Fitting a Minibinder to Nucleoside Diphosphate Kinase

The surface that this binder covers on nucleoside diphosphate kinase is built mostly from helices and loops, with acidic and basic side chains lying among aromatic and aliphatic ones. The binder, a helical protein of 63 residues, meets it with its first helix, its third helix and its C-terminal tail. Every structure here is a prediction, and every effect on binding is computed from those structures, not measured.

Target sequence: MLLQKTLCIVKPDGVRRGLIGDVVSRFERVGLKMVAAKMLIVDESLAKKHYLYDDIVFRHSEAVWNSLIKFISNSPVFTFVVEGVESIEVVRKLCGATEPKLAIPGTIRGDFSYHSFKYSNEKGFSIYNVIHASANEADAMREIPIWFKDNEILNYKRDDECEHYYC

Starting binder: RSKRERLRVAIKVLERRSGGQMDEKQQEVFQRLQDAYDNGGDISDEEFEALMQEARDVMQDSI

The predicted pose of the binder on its target:
Amino acid sequence: MLLQKTLCIVKPDGVRRGLIGDVVSRFERVGLKMVAAKMLIVDESLAKKHYLYDDIVFRHSEAVWNSLIKFISNSPVFTFVVEGVESIEVVRKLCGATEPKLAIPGTIRGDFSYHSFKYSNEKGFSIYNVIHASANEADAMREIPIWFKDNEILNYKRDDECEHYYC
Amino acid sequence: RSKRERLRVAIKVLERRSGGQMDEKQQEVFQRLQDAYDNGGDISDEEFEALMQEARDVMQDSI
């Protein structure tokens, strides 16, 4: 079970800053495969399926949940599924720490943003951290079908697969 | 929300996000959450907030 799929979302801050290509390139250049992708305007009901109230309130706060739902609702995102060996952890490593101020240079959040939770909370906004990626396998299994139907996830071969899969 | 209810929510979140495959640190924290919940949330405010923070610390964050 080493081959995995994970859900990624370029969040509204990343889309509005024109970062979709930069983000996608970080995954493709290491040999990860994109197997689904779409842009959409997120409605509130979809946002609430993705960001569960009890989960966010426990892990952060009700204020964070409210600001996160407000931030992503009626806003553009680019959502995609990345496939690869242990891709859930690999994608998270490439994203860097959730808080951009703590994200190491060379990661997506470390290279493209710099805000802290202190700053975003003080201003009353959701943190602008560019990208969401599934936290673990349980989250990926829950999140992927929220955004994609089974027939929107493609089964195709990259020409470089043997460089990554030991053919 | 009461301490007991907040403990119940923390237990639910940890179970869902682990997919039934908790590592050693998560299992230890899960058991302590369950013990506190079973005792009706009868722990000091200091112990409660420390336990809740430990529960957050053993989870991967994603927002």
């Amino acid at each position: 079970m080493l081959l995995q799929k994970t859900l990624c979302i370029v969040k509204p801050d990343g889309v509005r800053r024109g970062l979709i290509g930069d983000v996608v390139s970080r995954f493709e250049r290491v040999g990860l495969k994109m197997v689904a992708a779409k842009m959409l305007i997120v409605d509130e009901s979809l946002a609430k399926k993705h960001y569960l109230y009890d989960d966010i309130v426990f892990r952060h706060s009700e204020a964070v949940w409210n600001s996160l739902i407000k931030f992503i609702s009626n806003s553009p995102v680019f959502t995609f599924v990345v496939e690869g060996v242990e891709s859930i952890e690999v994608v998270r490593k490439l994203c860097g720490a959730t808080e951009p101020k703590l994200a190491i240079p060379g990661t997506i959040r470390g290279d493209f943003s710099y805000h802290s939770f202190k700053y975003s909370n003080e201003k009353g906004f959701s943190i602008y951290n560019v990208i969401h990626a599934s936290a673990n396998e349980a989250d990926a299994m829950r999140e992927i079908p929220i955004w994609f139907k089974d027939n929107e996830i493609l089964n195709y071969k990259r020409d470089d697969e043997c460089e990554h899969y030991y053919c | 929300r009461s301490k007991r209810e907040r403990l119940r929510v923390a237990i639910k979140v940890l179970e869902r996000r682990s997919g039934g495959q908790m590592d050693e640190k998560q299992q230890e924290v899960f058991q302590r959450l369950q013990d506190a919940y079973d005792n009706g949330g009868d722990i000091s405010d200091e112990e409660f907030e420390a336990l809740m923070q430990e529960a957050r610390d053993v989870m991967q964050d994603s927002i």

Each step makes one or more substitutions in the best binder so far, called the incumbent.

Step 1. What happens on changing Arg16 to Gln, Gln60 to Arg and Asp61 to His? Arg16, in the first helix, touches target Leu52 and pairs with target Asp55. In the tail, Gln60 only grazes the surface, while Asp61 forms a salt bridge with target Arg59 and hydrogen bonds to target His60, Arg92 and Thr98.

Result: The set is predicted to weaken binding greatly and is dropped. No reliable pose emerges, so contacts cannot show which substitution is responsible.

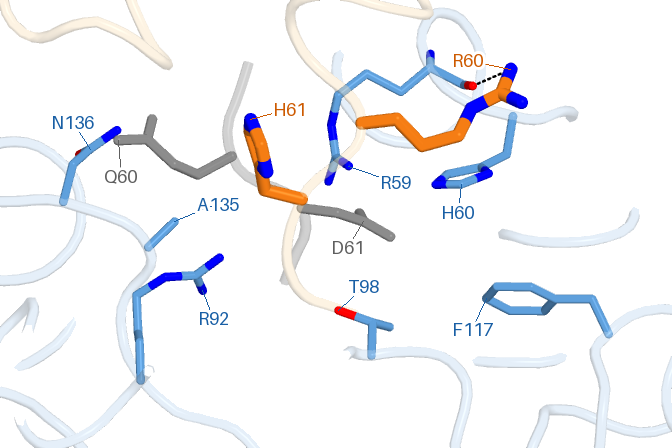
Asp61 to His and Gln60 to Arg, with old side chains gray, new ones orange, and target residues including Arg59, His60 and Arg92 blue. Throughout, dashed lines are the polar contacts of just the one model drawn; the text goes by what most predictions agree on, which may be fewer bonds.

Step 2. How does the binder fare with Ala10 to Pro, Ser18 to Thr and Met59 to Leu? In the first helix, Ala10 rests on target Phe58 and Ser18 brushes target Ala138. Met59, in the tail, lies against target Phe58 and Arg59.

Result: By the model it is more likely to bind, and it becomes the incumbent. Pro10 and Thr18 keep their predecessors' partners, while Leu59 keeps only target Arg59. Among other shifts, binder Val9 moves from target Asp54 to Phe58, and binder Ile63 gains a backbone hydrogen bond to target Asn129. The helix may sit better around the aromatic ring, but no single substitution can be credited.

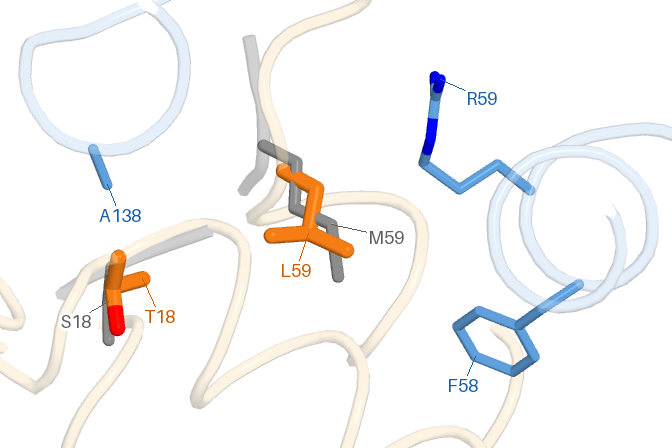
Met59 to Leu and Ser18 to Thr, with target Phe58, Arg59 and Ala138.

Step 3. What follows from Arg17 to Lys with Asp61 to Asn? Arg17, in the first helix, forms salt bridges with target Asp55 and Asp139, and Asp61 forms one with target Arg59.

Result: The pair is predicted to be harmful and is not kept. Lys17 holds target Asp139 but loses Asp55, and neutral Asn61 hydrogen bonds to target His60 and Thr98 without the salt bridge. New backbone bonds along the tail apparently fail to make up for the lost charge pairing.

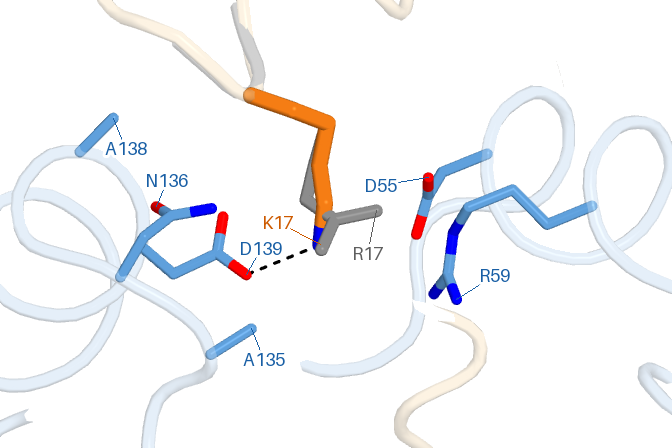
Arg17 to Lys, with target Asp55, Arg59 and Asp139.

Step 4. What about Lys12 to Arg, Arg16 to Gly and Ile63 to Val? In the incumbent's first helix, Lys12 and Arg16 both pair with target Asp54, and Arg16 also touches target Leu52. The terminal Ile63 nestles among target His60, Leu68 and Phe117.

Result: This variant is far less likely to bind, by the model, and is set aside. Its placement is uncertain. Glycine may loosen the helix and valine may fill less space, but neither idea is tested alone.

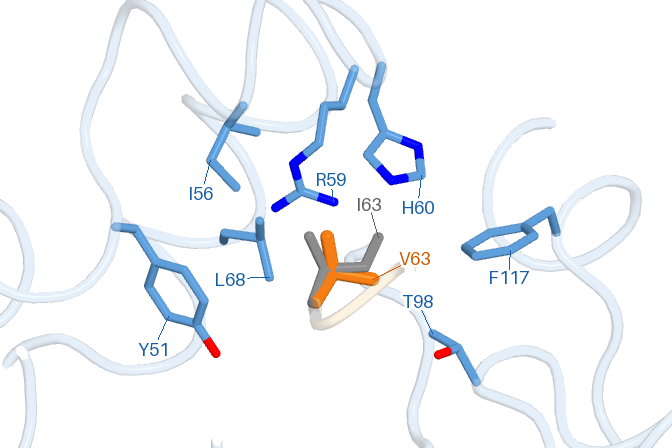
Ile63 to Val, with target His60, Leu68 and Phe117.

Step 5. What does Pro10 to Tyr do? This first-helix proline sits against the ring of target Phe58.

Result: It is predicted to weaken binding, so proline stays. Tyr10 still touches target Phe58 and adds a hydrogen bond to its backbone. However, binder Val9 slips off that ring, binder Lys12 loses target Asp54, and binder Val13 loses target Asp55. The larger side chain probably makes its new bond at its neighbours' expense.

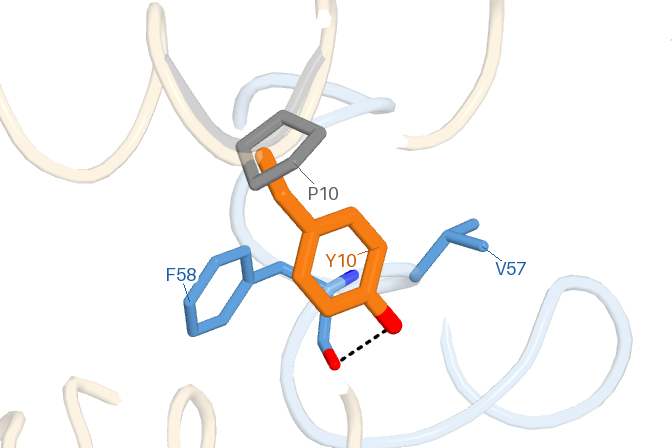
Pro10 to Tyr, with target Val57 and Phe58.

Step 6. How does Met52 to Leu compare? Met52 reaches target Phe58 from the third helix.

Result: The substitution is predicted to be harmless, with no clear gain, and is not adopted. Binder Leu52 keeps the contact, and binder Ser62 gains a hydrogen bond to target His132. Either hydrophobic side chain seems to suit the ring.

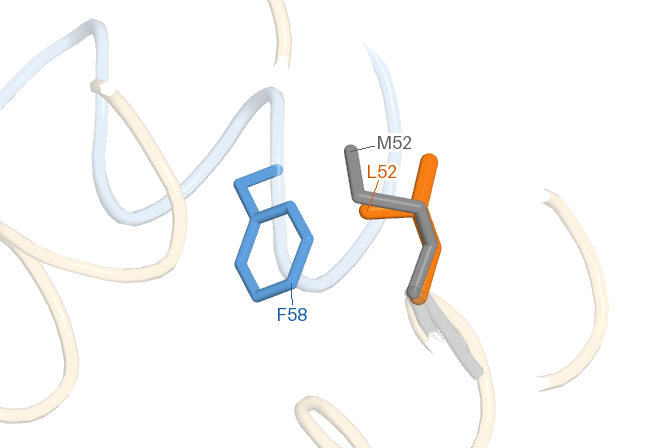
Met52 to Leu, with target Phe58.

Step 7. What comes of Lys12 to Tyr with Ile63 to Thr? Lys12 pairs with target Asp54, while Ile63 contacts target His60, Leu68 and Phe117.

Result: Binding is predicted to weaken sharply, and the incumbent stands. Tyr12 touches target Asp54 but has no charge to offer it. Thr63 keeps target Leu68 and makes a backbone bond to target Lys11, but leaves His60 and Phe117. Binder Asp61 also loses its bond to target His60. Both the missing salt bridge and the smaller, more polar terminal residue could contribute.

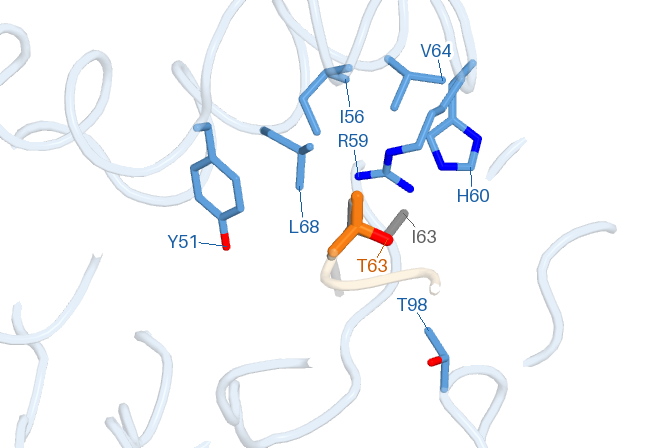
Ile63 to Thr, with target Tyr51, His60 and Leu68.

Step 8. What does Arg17 to Lys do alone? Arg17 spans target Asp55 and Asp139 and makes a backbone hydrogen bond to target Asn136.

Result: It is predicted to be very harmful, so arginine stays. Lys17 keeps its bonds to target Asp139 and Asn136 but loses the bridge to Asp55 and the packing against Asp139. Charge alone seems insufficient: arginine's broad guanidinium group probably serves both carboxylates better than lysine's compact amine.

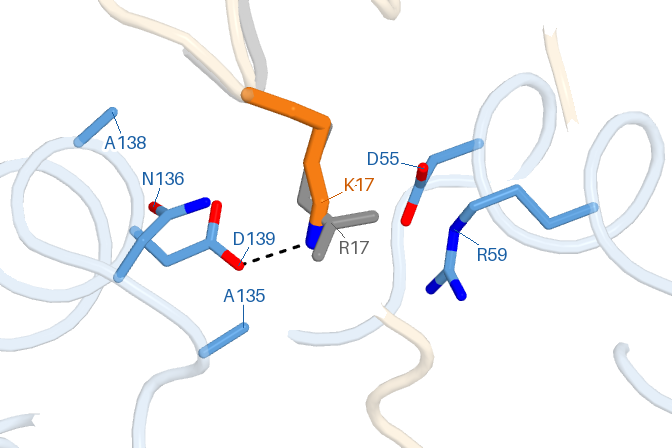
Arg17 to Lys, with target Asp55, Asn136 and Asp139.

Step 9. How do Arg16 to Leu, Arg17 to Lys and Asp61 to His fare together? On the target, the first of these positions meets Leu52 and Asp54, the second Asp55 and Asp139, and the third Arg59, His60 and Arg92.

Result: By the model, the variant is much less likely to bind, and it is discarded. Leu16 keeps only target Leu52, and His61 has just a backbone bond to target His60. Lys17 reaches both aspartates this time, so a missing bridge there cannot be the explanation. Lysine may pair less well, or the altered tail may carry the cost.

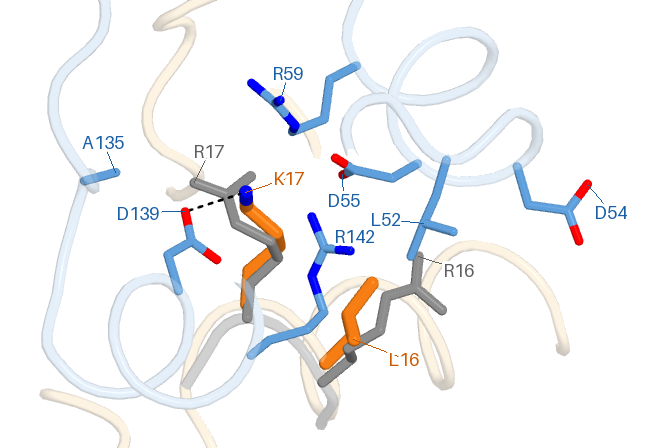
Arg17 to Lys and Arg16 to Leu, with target Leu52, Asp54, Asp55 and Asp139.

Step 10. What if the tail takes Asp61 to Ser and Ile63 to Leu? Asp61 bonds to target Arg59, His60 and Arg92, and Ile63 lies among target His60, Leu68 and Phe117.

Result: The pair is predicted to leave binding about unchanged, and the incumbent remains. Ser61 gives up the salt bridge but bonds to target Arg92 and Thr98. Leu63 rests against target His60, Thr98 and Phe117, with backbone bonds to target Lys11 and Tyr51. The bridge appears replaceable, at least alongside this bulky hydrophobic terminus.

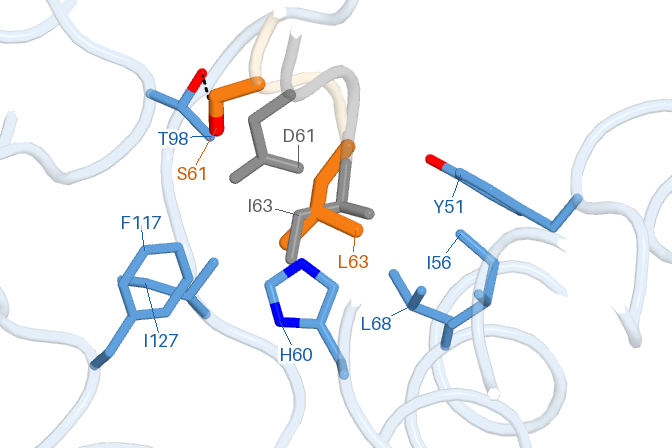
Ile63 to Leu and Asp61 to Ser, with target Tyr51, His60, Thr98 and Phe117.

Step 11. What is the effect of Gly19 to Trp? Gly19, in the loop after the first helix, only skims target Ala138.

Result: It is predicted to weaken binding greatly and is rejected. Trp19 finds no lasting partner, binder Val13 leaves target Phe58, and binder Arg17 loses its backbone bond to target Asn136 and its packing on Asp139. The loop may need a small or flexible residue to seat the helix.

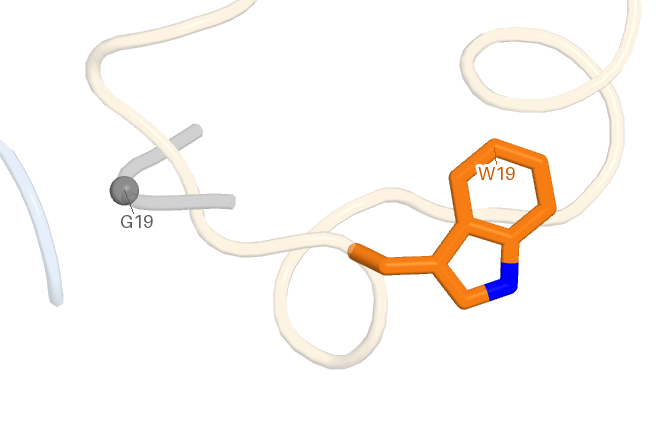
Gly19 to Trp, with the old binder laid onto the new pose and no target residue near enough to draw.

Step 12. What about Gly19 to Ser with Gln60 to Arg? Gly19 lies at the edge of target Ala138, and the incumbent's Gln60 hydrogen bonds to target Asn136 and the backbone of Ala135.

Result: This pair is predicted to be harmful and is left behind. Ser19 settles against target Ala138. Arg60 gains a salt bridge with target Glu89, but loses target Asn136 and approaches the positive target Arg92. Repulsion there, or the loss of glycine's flexibility, may outweigh the new contacts.

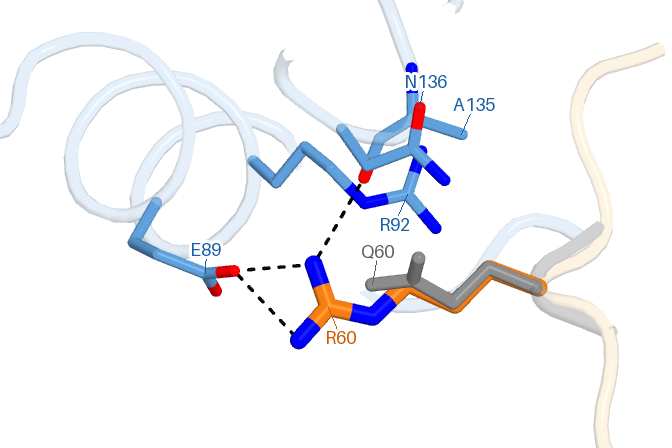
Gln60 to Arg, with target Glu89, Arg92, Ala135 and Asn136.

Step 13. How does the first helix respond to Pro10 to Arg and Arg16 to Glu? Pro10 touches target Phe58, and Arg16 meets target Leu52 and Asp54.

Result: The design is far less likely to bind, by the model, and is dropped. It has no dependable pose, though a glutamate near target Asp54 and Asp55 would plausibly be repelled.

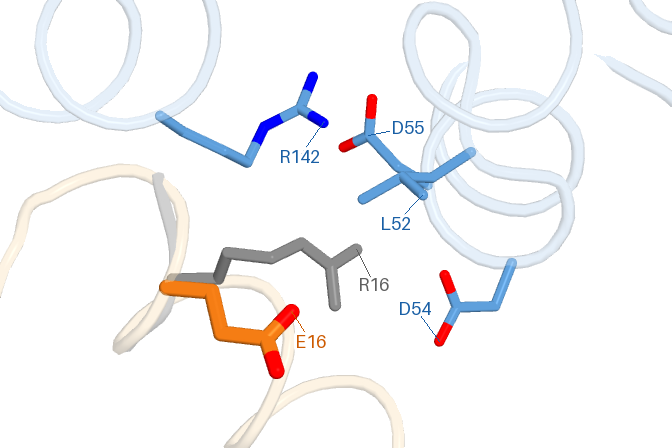
Arg16 to Glu, with the variant laid onto the earlier design's pose beside target Leu52, Asp54, Asp55 and Arg142.

Step 14. What happens with Val13 to Asn and Met52 to Val? Both residues touch target Phe58, from the first and third helices respectively, and Val13 also touches target Asp55.

Result: Binding is predicted to weaken severely, and neither is kept. The model cannot place the binder with confidence. A polar residue on one side of the ring and a shorter one on the other may spoil its hydrophobic enclosure.

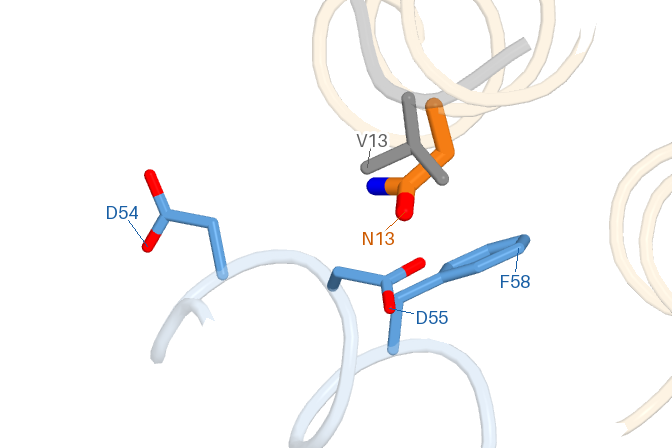
Val13 to Asn, with target Asp54, Asp55 and Phe58.

Step 15. What follows from Val9 to Glu, Arg17 to Thr and Gln60 to Met? Val9, in the first helix, leans on target Phe58, Arg17 bridges target Asp55 and Asp139, and Gln60 bonds to target Ala135 and Asn136.

Result: The combination is predicted to be very harmful, and the incumbent holds. There is no trustworthy complex to inspect, but threonine cannot make arginine's salt bridges, a plausible cost given step 8.

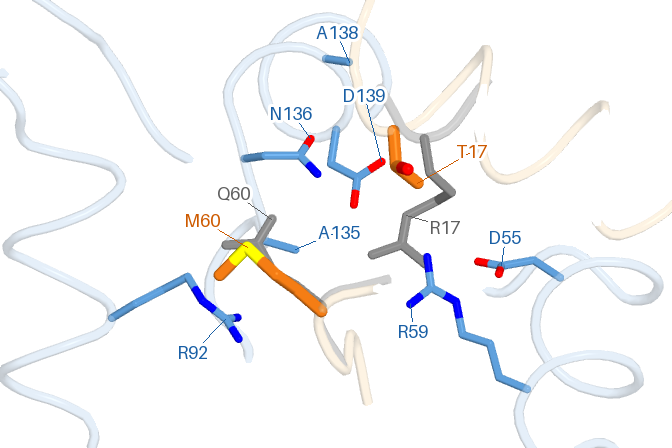
Arg17 to Thr and Gln60 to Met, with target Asp55, Ala135, Asn136 and Asp139.

Step 16. What does Arg16 to Leu do alone? Arg16 lies against target Leu52 and forms a salt bridge with target Asp54.

Result: It is predicted to strengthen binding and joins the incumbent. Leu16 gives up the bridge but keeps target Leu52, and binder Arg17 gains packing against target Arg59. Leucine favors helices and matches its nonpolar neighbour, which may matter more here than a charge pair. The loss in step 9 therefore probably comes from the accompanying substitutions.

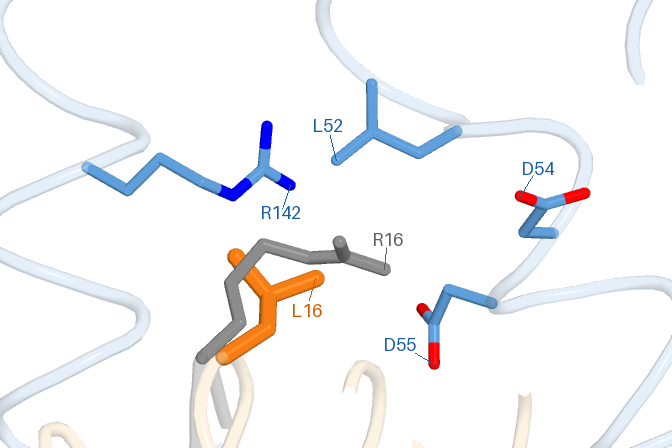
Arg16 to Leu, with target Leu52, Asp54, Asp55 and Arg142.

Step 17. What is the effect of Gln27 to Arg? Gln27 sits in the second helix and has no consistent contact with the target.

Result: It is predicted to be harmless but no help, and is not carried forward. Arg27 finds no regular partner either, which likely explains the indifference.

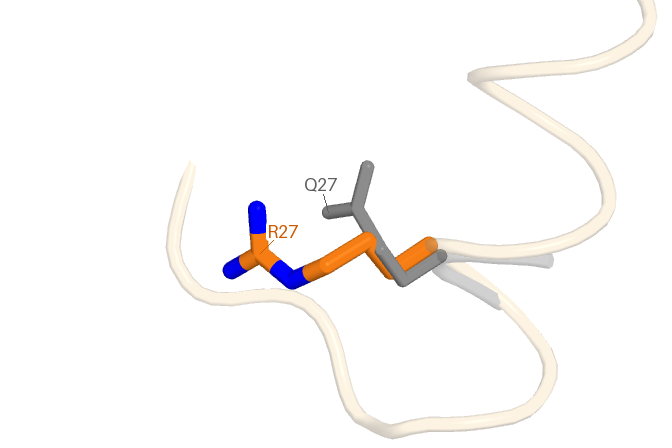
Gln27 to Arg, with no target residue near enough to draw.

Step 18. How do Leu16 to Tyr, Thr18 to Ile and Arg56 to Met fare? Leu16 touches target Leu52, and Thr18 brushes target Ala138. Arg56, in the third helix, lies along target Phe58 and Arg59 and hydrogen bonds to the Phe58 backbone.

Result: By the model, binding is far less likely, and the set is discarded. Without a settled pose the cause is unclear. Methionine's side chain cannot donate that hydrogen bond, and tyrosine may fit poorly at position 16.

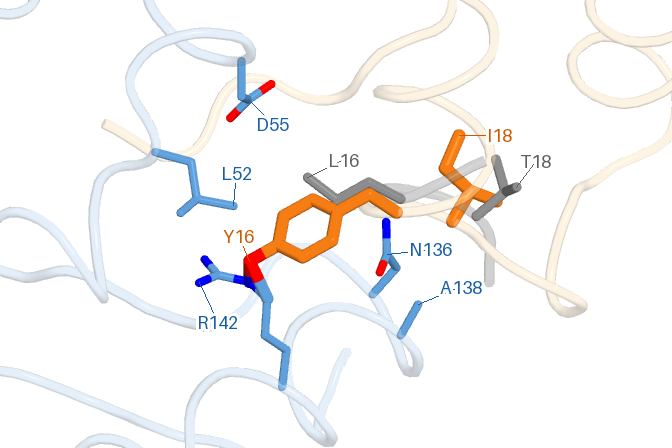
Leu16 to Tyr and Thr18 to Ile, with target Leu52, Asp55, Ala138 and Arg142.

Step 19. What comes of Met52 to Leu with Gln60 to Pro? Met52 contacts target Phe58, while Gln60 rests on target Ala135 and hydrogen bonds to its backbone and to target Asn136.

Result: The pair is predicted to be helpful, and both are kept. Binder Leu52 stays on target Phe58, and Pro60 stays on target Ala135 without the hydrogen bonds. Binder Arg17 loses its packing against target Arg59. Since Met52 to Leu alone changes little in step 6, proline may supply the gain by stiffening the tail, although that comparison involves an earlier incumbent.

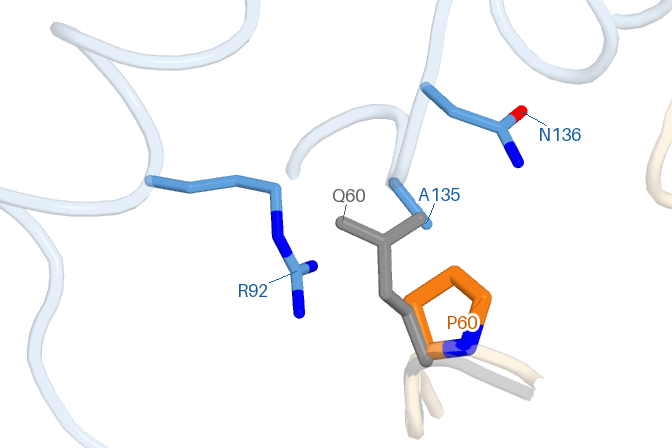
Gln60 to Pro, with target Arg92, Ala135 and Asn136.

This incumbent is the best design overall. It carries Ala10 to Pro, Arg16 to Leu, Ser18 to Thr, Met52 to Leu, Met59 to Leu and Gln60 to Pro. By the model it is far more likely to bind than the starting binder, and its interface is predicted with confidence.

Final binder: RSKRERLRVPIKVLELRTGGQMDEKQQEVFQRLQDAYDNGGDISDEEFEALLQEARDVLPDSI

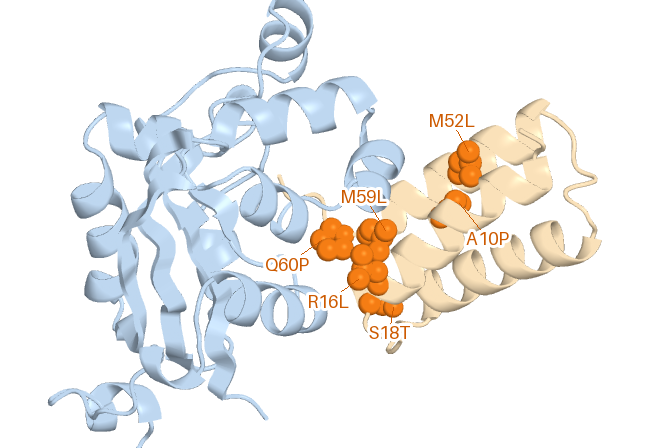
The whole final complex, with the target pale blue, the binder pale orange and side chains that differ from the start as orange spheres.

Against this target, the predictions favor a binder that surrounds target Phe58 with modest nonpolar side chains: Val9, Pro10, Val13, Ala55 and leucine or methionine at 52, with binder Arg56 bonding to the target backbone there. They favor arginine at 17 between target Asp55 and Asp139, and leucine at 16 against target Leu52, while the best design retains Lys12 beside target Asp54. In the tail they favor proline at 60, tested together with leucine at 52, and a large aliphatic residue at 63 near target His60 and Phe117. Aspartate suits position 61, and serine is tolerated there when leucine occupies 63.

The predictions disfavor lysine at 17, tyrosine at 10 and tryptophan in place of Gly19. Less certainly, because these come only in combinations, they disfavor asparagine at 13, glycine or glutamate at 16, arginine at 60, histidine at 61 and a smaller residue at 63.